The target is 2-amino-3-carboxymuconate-6-semialdehyde decarboxylase from Rhabditida, possibly as a single domain of the full protein.

Target sequence: MFKSTSNYPKFDIHAHVLPKDIPDFEKQFGYGGFITLKTNDNYSDGSRDMIKNGQLFRTVQKNCFDTEARIKDMDNAKVNVQCISTVPVMFNYWAKPEDAEITSRFVNDDIYNQCQKYPDRLVPMGTLPLQNIELSIKVSWILINLL

Starting minibinder, 91 residues: GHFGSSMIMEFANDKLMRGFLNLVRQVLNILEQNPGQLSEDVLRRIADLAKKFAKDQGLSDEEKKEVRKAVADIIMQAYGIDDDDFLDDFQ

In silico complex, binder last:
Amino acid sequence: MFKSTSNYPKFDIHAHVLPKDIPDFEKQFGYGGFITLKTNDNYSDGSRDMIKNGQLFRTVQKNCFDTEARIKDMDNAKVNVQCISTVPVMFNYWAKPEDAEITSRFVNDDIYNQCQKYPDRLVPMGTLPLQNIELSIKVSWILINLL
Amino acid sequence: GHFGSSMIMEFANDKLMRGFLNLVRQVLNILEQNPGQLSEDVLRRIADLAKKFAKDQGLSDEEKKEVRKAVADIIMQAYGIDDDDFLDDFQ
């Protein structure tokens, strides 16, 4: 079987993915702001529309949500491994905490499942439901001073 | 179409890349096991892993800086702190 044989293997440590199928969280929770993914057959390249509050938020290419398309793009770019996490708009930090826990668990499970299809190529990274802006300052400072 | 990537690291050989992959998996495992407030103790454990990787692979000072930045980026990503603006990776 042929794989990339570049003498300079590449690891992409910061890449984002979307779930292929996103539940209708607006219907489930009773309020808007959540992203859904809508198929549009007029796009010949398999692109889909991200919808937020009934409006087009952004059109995304197939490799953003289709694992096989992502692997093909990685092969073409000679990228051996990607560490993948969800797109920031799926963090849902603005939502009610208990609802955000549900969406976070869904997204983390989806990322794990995508990576299991290609465990030698994809490394899953789940995002934690809580964040603190002071944390980024602490992480940068400590790593610079401890390494 | 991009992969949604903002940071690609290139390695001299497969052994070095696989060593780094092992480091990344160890860091992510530690973060997953400690999902609350990131303590200094957890950061020191991560720094020790990165230091051991750098020593085992004989990394230059420049390569050590690259590893340090990569590990910091990974930690910040795990906590939803992204210095690329949230949607720029989506281009």

Every structure and every binding effect described here is a calculation; none has been measured in the laboratory.

Design 1 carries Glu40Gln, a mutation in the binder's second helix. In the template, which for now is the starting binder, Glu40 only grazes the target's Lys138. The mutation is predicted to be harmless, with no real change in binding, and the template stays as it is. Gln40 keeps the same light touch on Lys138. Glutamine is about as long as glutamate but has no charge, so the acid probably contributes little through its attraction to the lysine. Elsewhere, binder residues Met9, Phe11 and Glu63 pick up contacts with the target's Phe2, without any visible benefit.

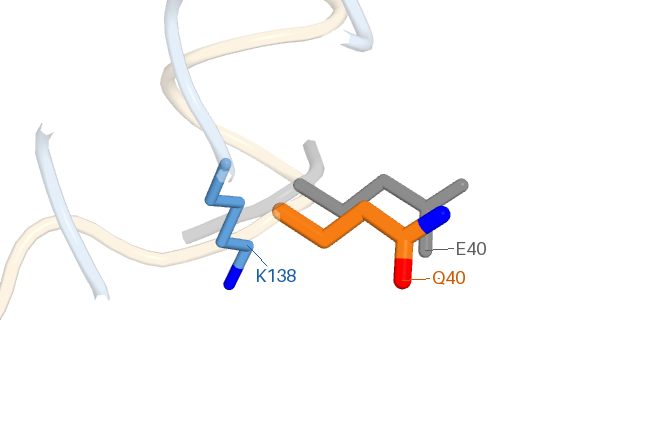
Close-up of Glu40Gln beside the target's Lys138, with the old side chain in gray, the new one in orange and the target's residues in blue. These views use one predicted model apiece and draw its polar contacts as dashes; a bond that most other predictions lack is treated as absent in the text.

Design 2 combines Phe11Tyr + Arg25Glu + Pro35Ile + Leu43Phe. Phe11, in a loop just after the binder's first strand, pairs backbone to backbone with the target's Pro9 and lies against the target's own Phe11. Arg25, in helix 1, reaches the backbone of Pro119 with its side chain. Pro35, in a loop, lightly meets Leu128, and Leu43, in helix 2, rests on Lys138 and Ile142. Together these mutations are predicted to be strongly harmful, and the template is kept. Tyr11 holds both of the old contacts, Ile35 gains Leu128 and Pro129, and Phe43 covers Val139 and Ile142. Glu25, however, has no lasting contact. Reversing the charge at position 25 and losing its hydrogen bond may be part of the trouble, but four simultaneous mutations cannot be told apart.

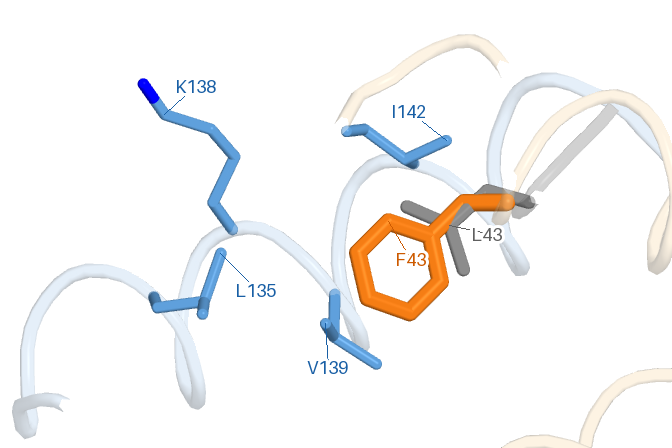
Close-up of Leu43Phe, one of the four mutations, with the target's Leu135, Lys138, Val139 and Ile142.

Design 3 is Asp89Leu, near the binder's C-terminal end. Asp89 lies against the target's His16 in the template. In silico the mutation makes next to no difference, so the template stands. Leu89 finds no stable partner on the target. An acid beside a histidine can be favorable, yet this one seems to add little to the predicted binding.

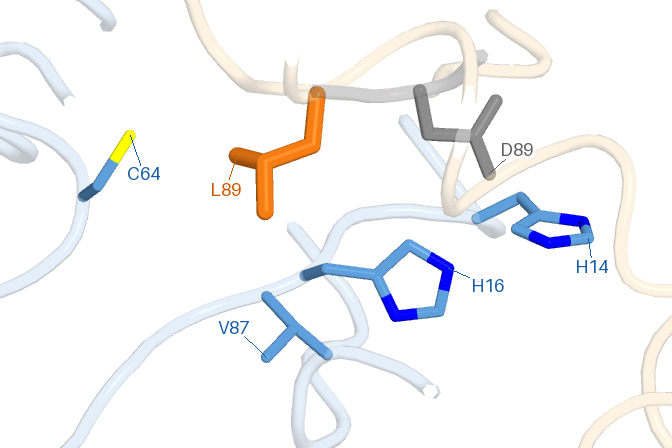
Close-up of Asp89Leu with the target's His14, His16, Cys64 and Val87.

Design 4 tests Leu43Phe alone. Leu43 sits in helix 2 against the target's Lys138 and Ile142. The modelled interface neither improves nor deteriorates noticeably, and the template is unchanged. Phe43 keeps Ile142 but gives up Lys138. Both side chains are hydrophobic, which probably explains why the swap is tolerated. It also means that this mutation, by itself, does not account for the large predicted loss in Design 2.

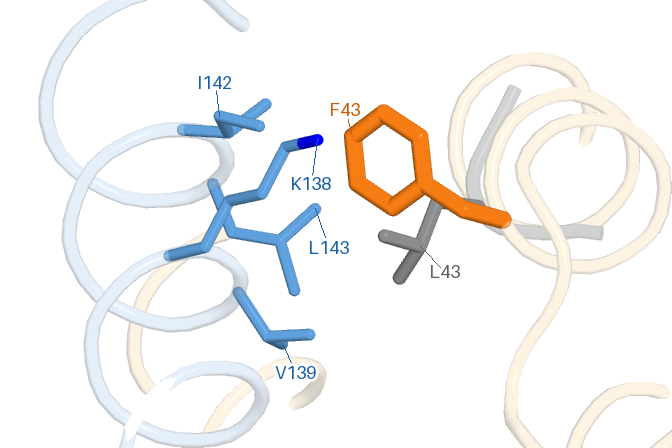
Close-up of Leu43Phe alone with the target's Lys138, Val139, Ile142 and Leu143.

Design 5 places a proline in helix 3, Asp73Pro. Asp73 makes a side-chain hydrogen bond to the target's His14 and lies against it. The mutation is predicted to bind far more weakly, and the template is retained. Pro73 has no stable contact with the target, and nearby Gln77 loses the hydrogen bond from its side chain to the backbone of Ile13. Proline fits poorly within a helix, so a disturbed helix 3 is a likely cause, beyond the loss of the aspartate itself.

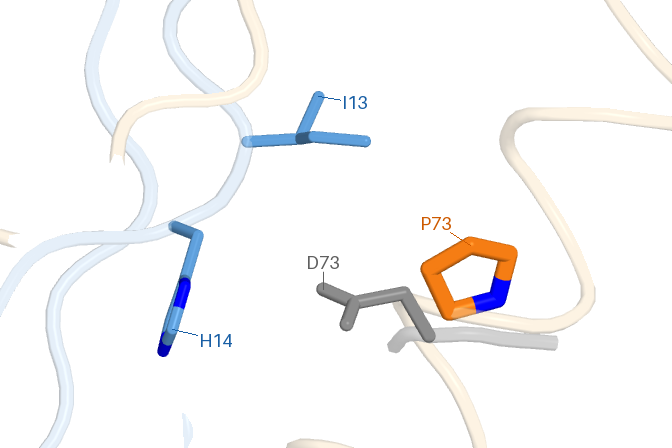
Close-up of Asp73Pro with the target's Ile13 and His14.

Design 6 returns to the same position with Asp73Ser, again replacing the aspartate that bonds to His14. This time the design outperforms the template in silico, a plain predicted gain, and Asp73Ser is carried forward into the new template. Ser73 gives up the His14 contact and only brushes the target's Ile13, while Phe86 of the binder gains Val87. The smaller, uncharged serine may suit this spot better than an acid, though the few contacts it makes do not fully explain the gain. The hydrogen bond to His14 is evidently not essential here.

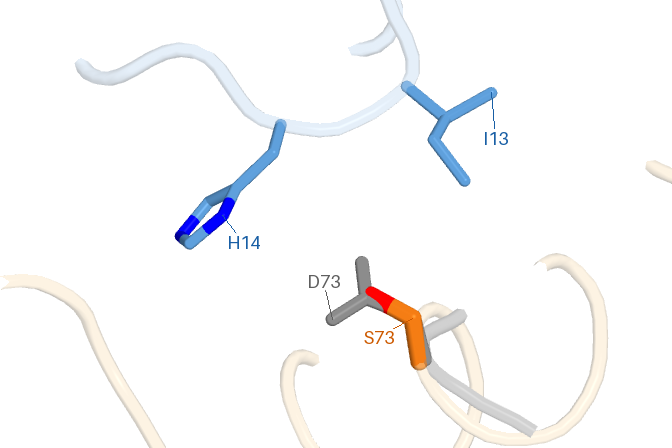
Close-up of Asp73Ser with the target's Ile13 and His14.

Design 7 is Ile74Val, the next residue along helix 3. Ile74 fills space against the target's Ile13 and Met125. The predicted loss is large, so Ile74 stays in the template. Val74 still meets Met125 but no longer reaches Ile13. Around it, Val24 lets go of the target's Phe11 and Ala78 of Met125, although Ser6 gains a hydrogen bond to Asp12. Valine is one carbon shorter, and the likeliest reading is that it leaves this hydrophobic contact underfilled.

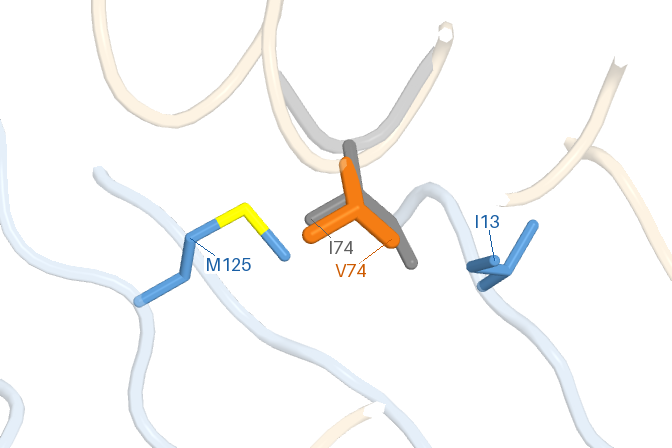
Close-up of Ile74Val with the target's Ile13 and Met125.

Design 8 is Gln37Tyr, in the loop between helices 1 and 2. Gln37 forms a side-chain hydrogen bond with the target's Gln131. Tyrosine here is predicted to be harmful, and the template keeps its glutamine. Tyr37 has only slight contact with Gln131 and Lys138, and the hydrogen bond is gone. The bulkier aromatic ring probably fits this polar spot less well than glutamine does.

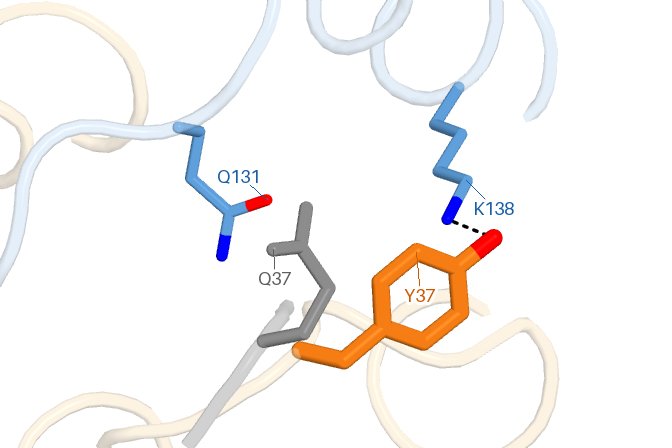
Close-up of Gln37Tyr with the target's Gln131 and Lys138.

Design 9 is Glu10Phe, in the binder's first strand. Glu10 pairs through its backbone with the target's Phe2, and it also lies against the target's Lys10. The mutation underperforms badly in silico, and the template does not change. The model no longer settles on a reliable placement for the binder, so no new contacts can be described. Exchanging an acid for a hydrophobic ring next to a lysine removes a favorable charge pairing, which may contribute.

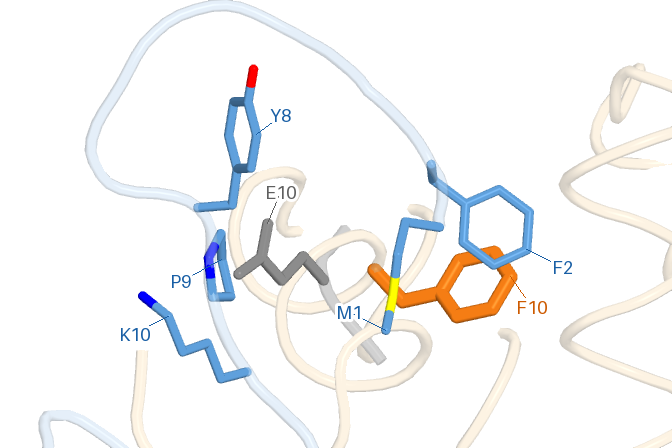
Close-up of Glu10Phe, laid onto the earlier design's pose, with the target's Met1, Phe2, Tyr8, Pro9 and Lys10.

Design 10 is Ala50Phe, in helix 2. Ala50 touches the target's Leu147 near the end of the chain shown. The mutation is predicted to be neutral, and the template stays put. Phe50 meets the same Leu147, so the larger side chain seems to be accommodated without adding much. Gln37 loses its bond to Gln131 and Met76 its contact with Ser136. Losing the Gln37 bond therefore need not weaken the predicted binding, which leaves Design 8 only partly explained.

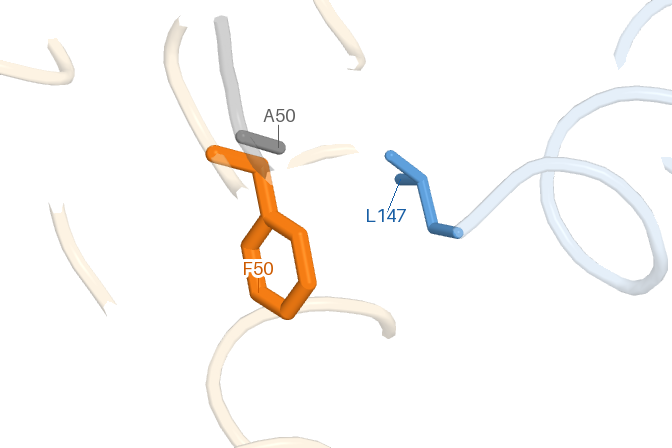
Close-up of Ala50Phe with the target's Leu147.

Design 11 joins Ser6Phe + Glu40Tyr + Ala50Leu + Phe90Gln. Ser6, in the loop before strand 1, lightly meets the target's Asp12 and His14. Glu40 now lies against Ile142, Ala50 against Leu147, and Phe90, near the C-terminus, has no lasting partner. The combination is predicted to bind far more weakly, and none of it is kept. With no dependable modelled pose, the new contacts are unknown. The bulk of Phe6 beside the paired strands is one possible problem, but the set does not isolate it.

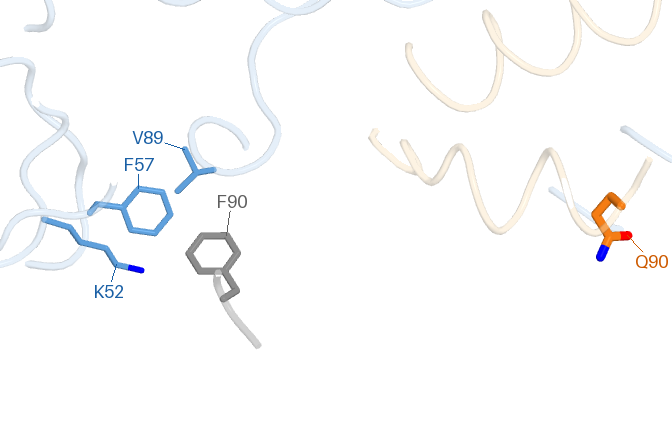
Close-up of Phe90Gln, one of the four mutations, laid onto the earlier design's pose, with the target's Lys52, Phe57 and Val89.

Design 12 is Leu28Gly, in helix 1. Leu28 presses on the target's Met125. The modelled interface deteriorates, and the template keeps Leu28. Gly28 scarcely reaches Met125. Gln37 loses Gln131, Leu43 loses Val139 and Arg44 loses Leu146. Glycine has no side chain to fill the space and also tends to loosen helices; either effect could explain the loss.

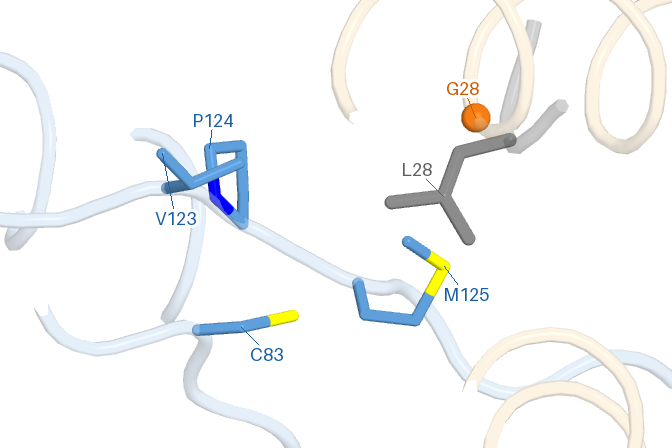
Close-up of Leu28Gly with the target's Cys83, Val123, Pro124 and Met125.

Design 13 combines Met7Thr + Phe11Trp + Leu43Ile + Arg68Phe. Met7 bonds through its backbone to the target's Asp12 and Ile13 and lies on Ile13. Phe11 meets the target's Phe2 and Phe11 and pairs with Pro9. Leu43 covers Lys138, Val139 and Ile142, and Arg68, in helix 3, covers Leu143 and Leu147. The predicted binding is about level with the template, which remains in place. Thr7 keeps Ile13 but loses Asp12, Trp11 keeps only the backbone pairing, Ile43 holds Ile142, and Phe68 sits on Leu143 and Leu146. The set as a whole is tolerated, though gains and losses may be cancelling within it.

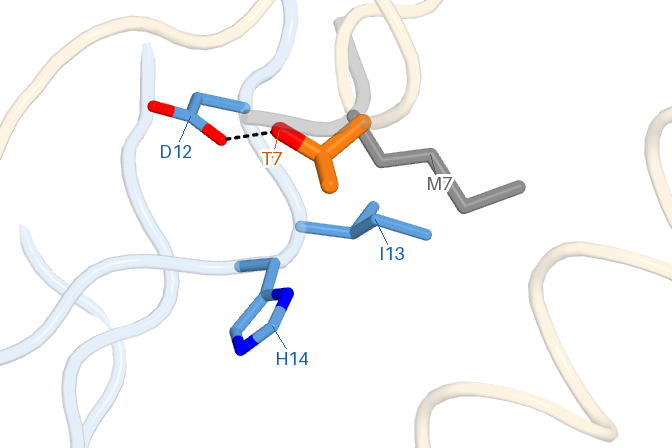
Close-up of Met7Thr, one of the four mutations, with the target's Asp12, Ile13 and His14.

Design 14 brings together Leu43Phe + Leu59Ile + Lys64His + Phe90Gln. Leu43 has the contacts just described, Leu59 touches the target's Phe2 from a loop, Lys64 in helix 3 skims Leu147, and Phe90 again has no stable contact. The group is predicted to be harmful and is left out of the template. Phe43 spreads over Ile142, Leu143 and Leu146, and Gln90 finds Val89, but Ile59 and His64 lose their contacts. Leu43Phe alone is neutral in Design 4, so the cause probably involves the other mutations; which one remains open.

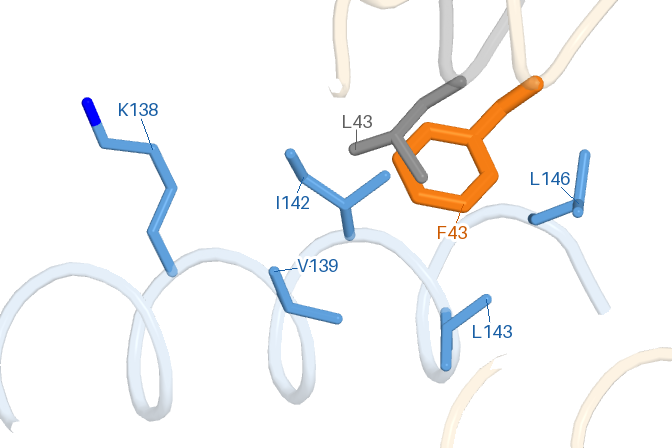
Close-up of Leu43Phe, one of the four mutations, with the target's Lys138, Val139, Ile142, Leu143 and Leu146.

Design 15 is Tyr79Trp, at the end of helix 3. Tyr79 nestles among the target's Leu128, Gln131 and Leu135. Tryptophan brings a predicted loss, and the template keeps tyrosine. Trp79 stays with Leu128 and Leu135 but exchanges Gln131 for Leu130, while Leu43 drops Lys138 and Val139. The larger ring system may be slightly too big for this site.

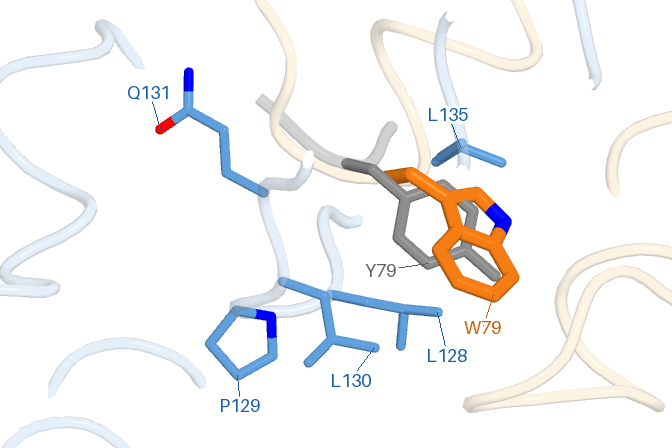
Close-up of Tyr79Trp with the target's Leu128, Pro129, Leu130, Gln131 and Leu135.

Design 16 is Phe11Gln. Phe11 lies against the target's Phe2 and Phe11 and pairs with Pro9 through its backbone. The design is predicted to bind much more weakly than the template, which is kept. No trustworthy pose emerges, so the new contacts cannot be given. Replacing an aromatic ring with a polar chain next to two phenylalanines is a plausible cause, and it agrees with the tolerance of Trp11 within Design 13.

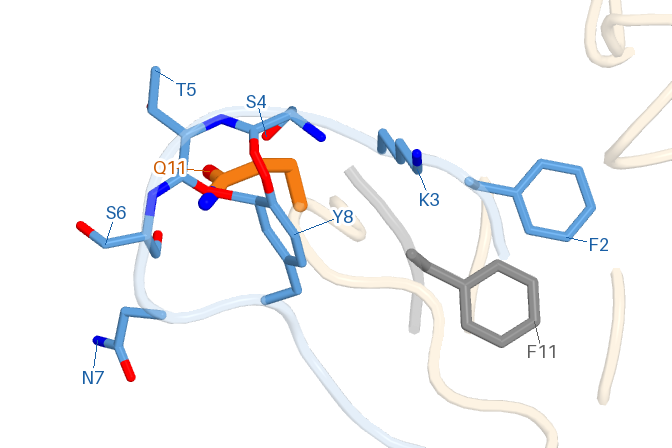
Close-up of Phe11Gln, laid onto the earlier design's pose, with the target's Phe2, Lys3, Ser4, Thr5, Ser6, Asn7 and Tyr8.

Design 17 is Asn13Ser, in the loop leading into helix 1. Asn13 makes only marginal contact with the target's Pro9. The mutation is predicted to be harmful, and the template is unchanged. Ser13 makes the same marginal contact, and the one listed loss is the distant bond between Gln37 and Gln131. The contacts do not explain this result.

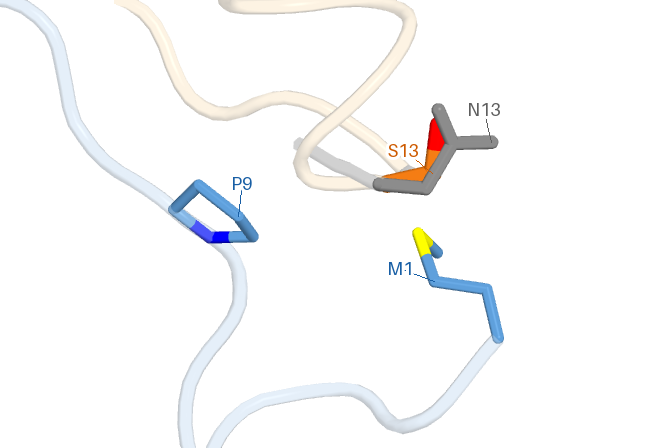
Close-up of Asn13Ser with the target's Met1 and Pro9.

Design 18 combines Met7Leu + Met17Phe + Glu32Gln + Asp82Glu. Met7 has the backbone bonds and Ile13 contact described earlier. Met17, in helix 1, covers the target's Pro9, Phe11, Asn80 and Val81. Glu32 skims Leu128, and Asp82, in the loop after helix 3, has no lasting contact. The modelled interface improves, and all four mutations enter the template. Leu7 keeps Ile13, Phe17 adds Phe2 and Thr5 while leaving Pro9, and Gln32 lightly meets Gly126. Glu82 bonds to His14 and His16 and touches Pro88 and Phe91. Asp14 of the binder also gains hydrogen bonds to Thr5. A broader aromatic surface at 17 and a longer acid near two histidines are both plausible contributors, but the gain belongs to the set.

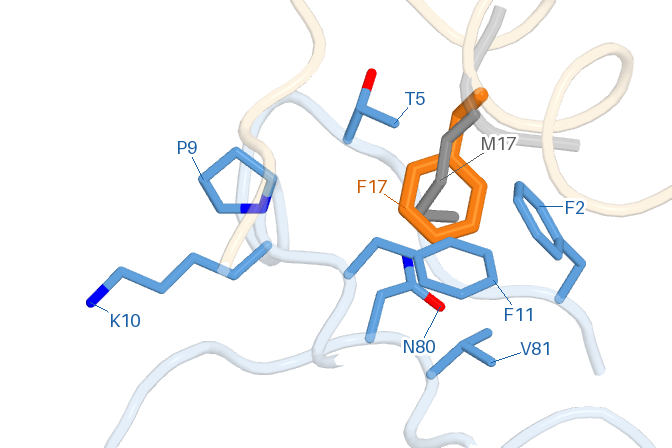
Close-up of Met17Phe, one of the four mutations, with the target's Phe2, Thr5, Pro9, Lys10, Phe11, Asn80 and Val81.

This last template is the best design overall, predicted to bind more tightly than the starting binder. It carries Asp73Ser + Met7Leu + Met17Phe + Glu32Gln + Asp82Glu.

Final binder sequence: GHFGSSLIMEFANDKLFRGFLNLVRQVLNILQQNPGQLSEDVLRRIADLAKKFAKDQGLSDEEKKEVRKAVASIIMQAYGIEDDDFLDDFQ

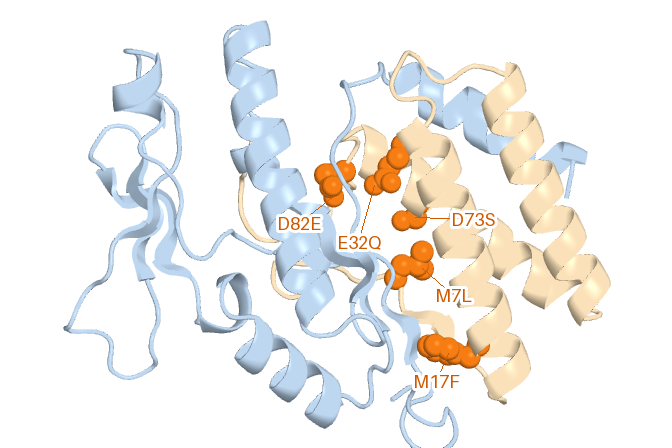
The whole final complex, with the target in pale blue, the binder in pale orange and the side chains that differ from the start as orange spheres.

What the predictions favor for this target is a binder whose first strand pairs with the target's segment from Pro9 to Ile13, backed by hydrophobic side chains from helices 1 and 3. Position 11 favors an aromatic residue and should not become glutamine; tyrosine appears only in a losing group, so its own effect is unknown. Position 74 wants the full size of isoleucine, position 28 a real hydrophobic side chain rather than glycine, and position 79 tyrosine rather than tryptophan. Phenylalanine at 17 looks promising, as does glutamate at 82 near His14 and His16, but neither has been tested alone.

Among the polar positions, glutamate at 10 suits the target's Lys10 better than phenylalanine does, and glutamine at 37 is preferred to tyrosine. Serine is favored at 73, where proline is to be avoided. Asparagine at 13 is also worth keeping, for reasons the contacts leave unclear. Helix 2 is more forgiving: position 43 accepts leucine or phenylalanine, and position 50 accepts alanine or phenylalanine, against the target's hydrophobic stretch from Val139 to Leu147. Glutamine at 40 and leucine at 89 are neutral as well, so changes there promise little.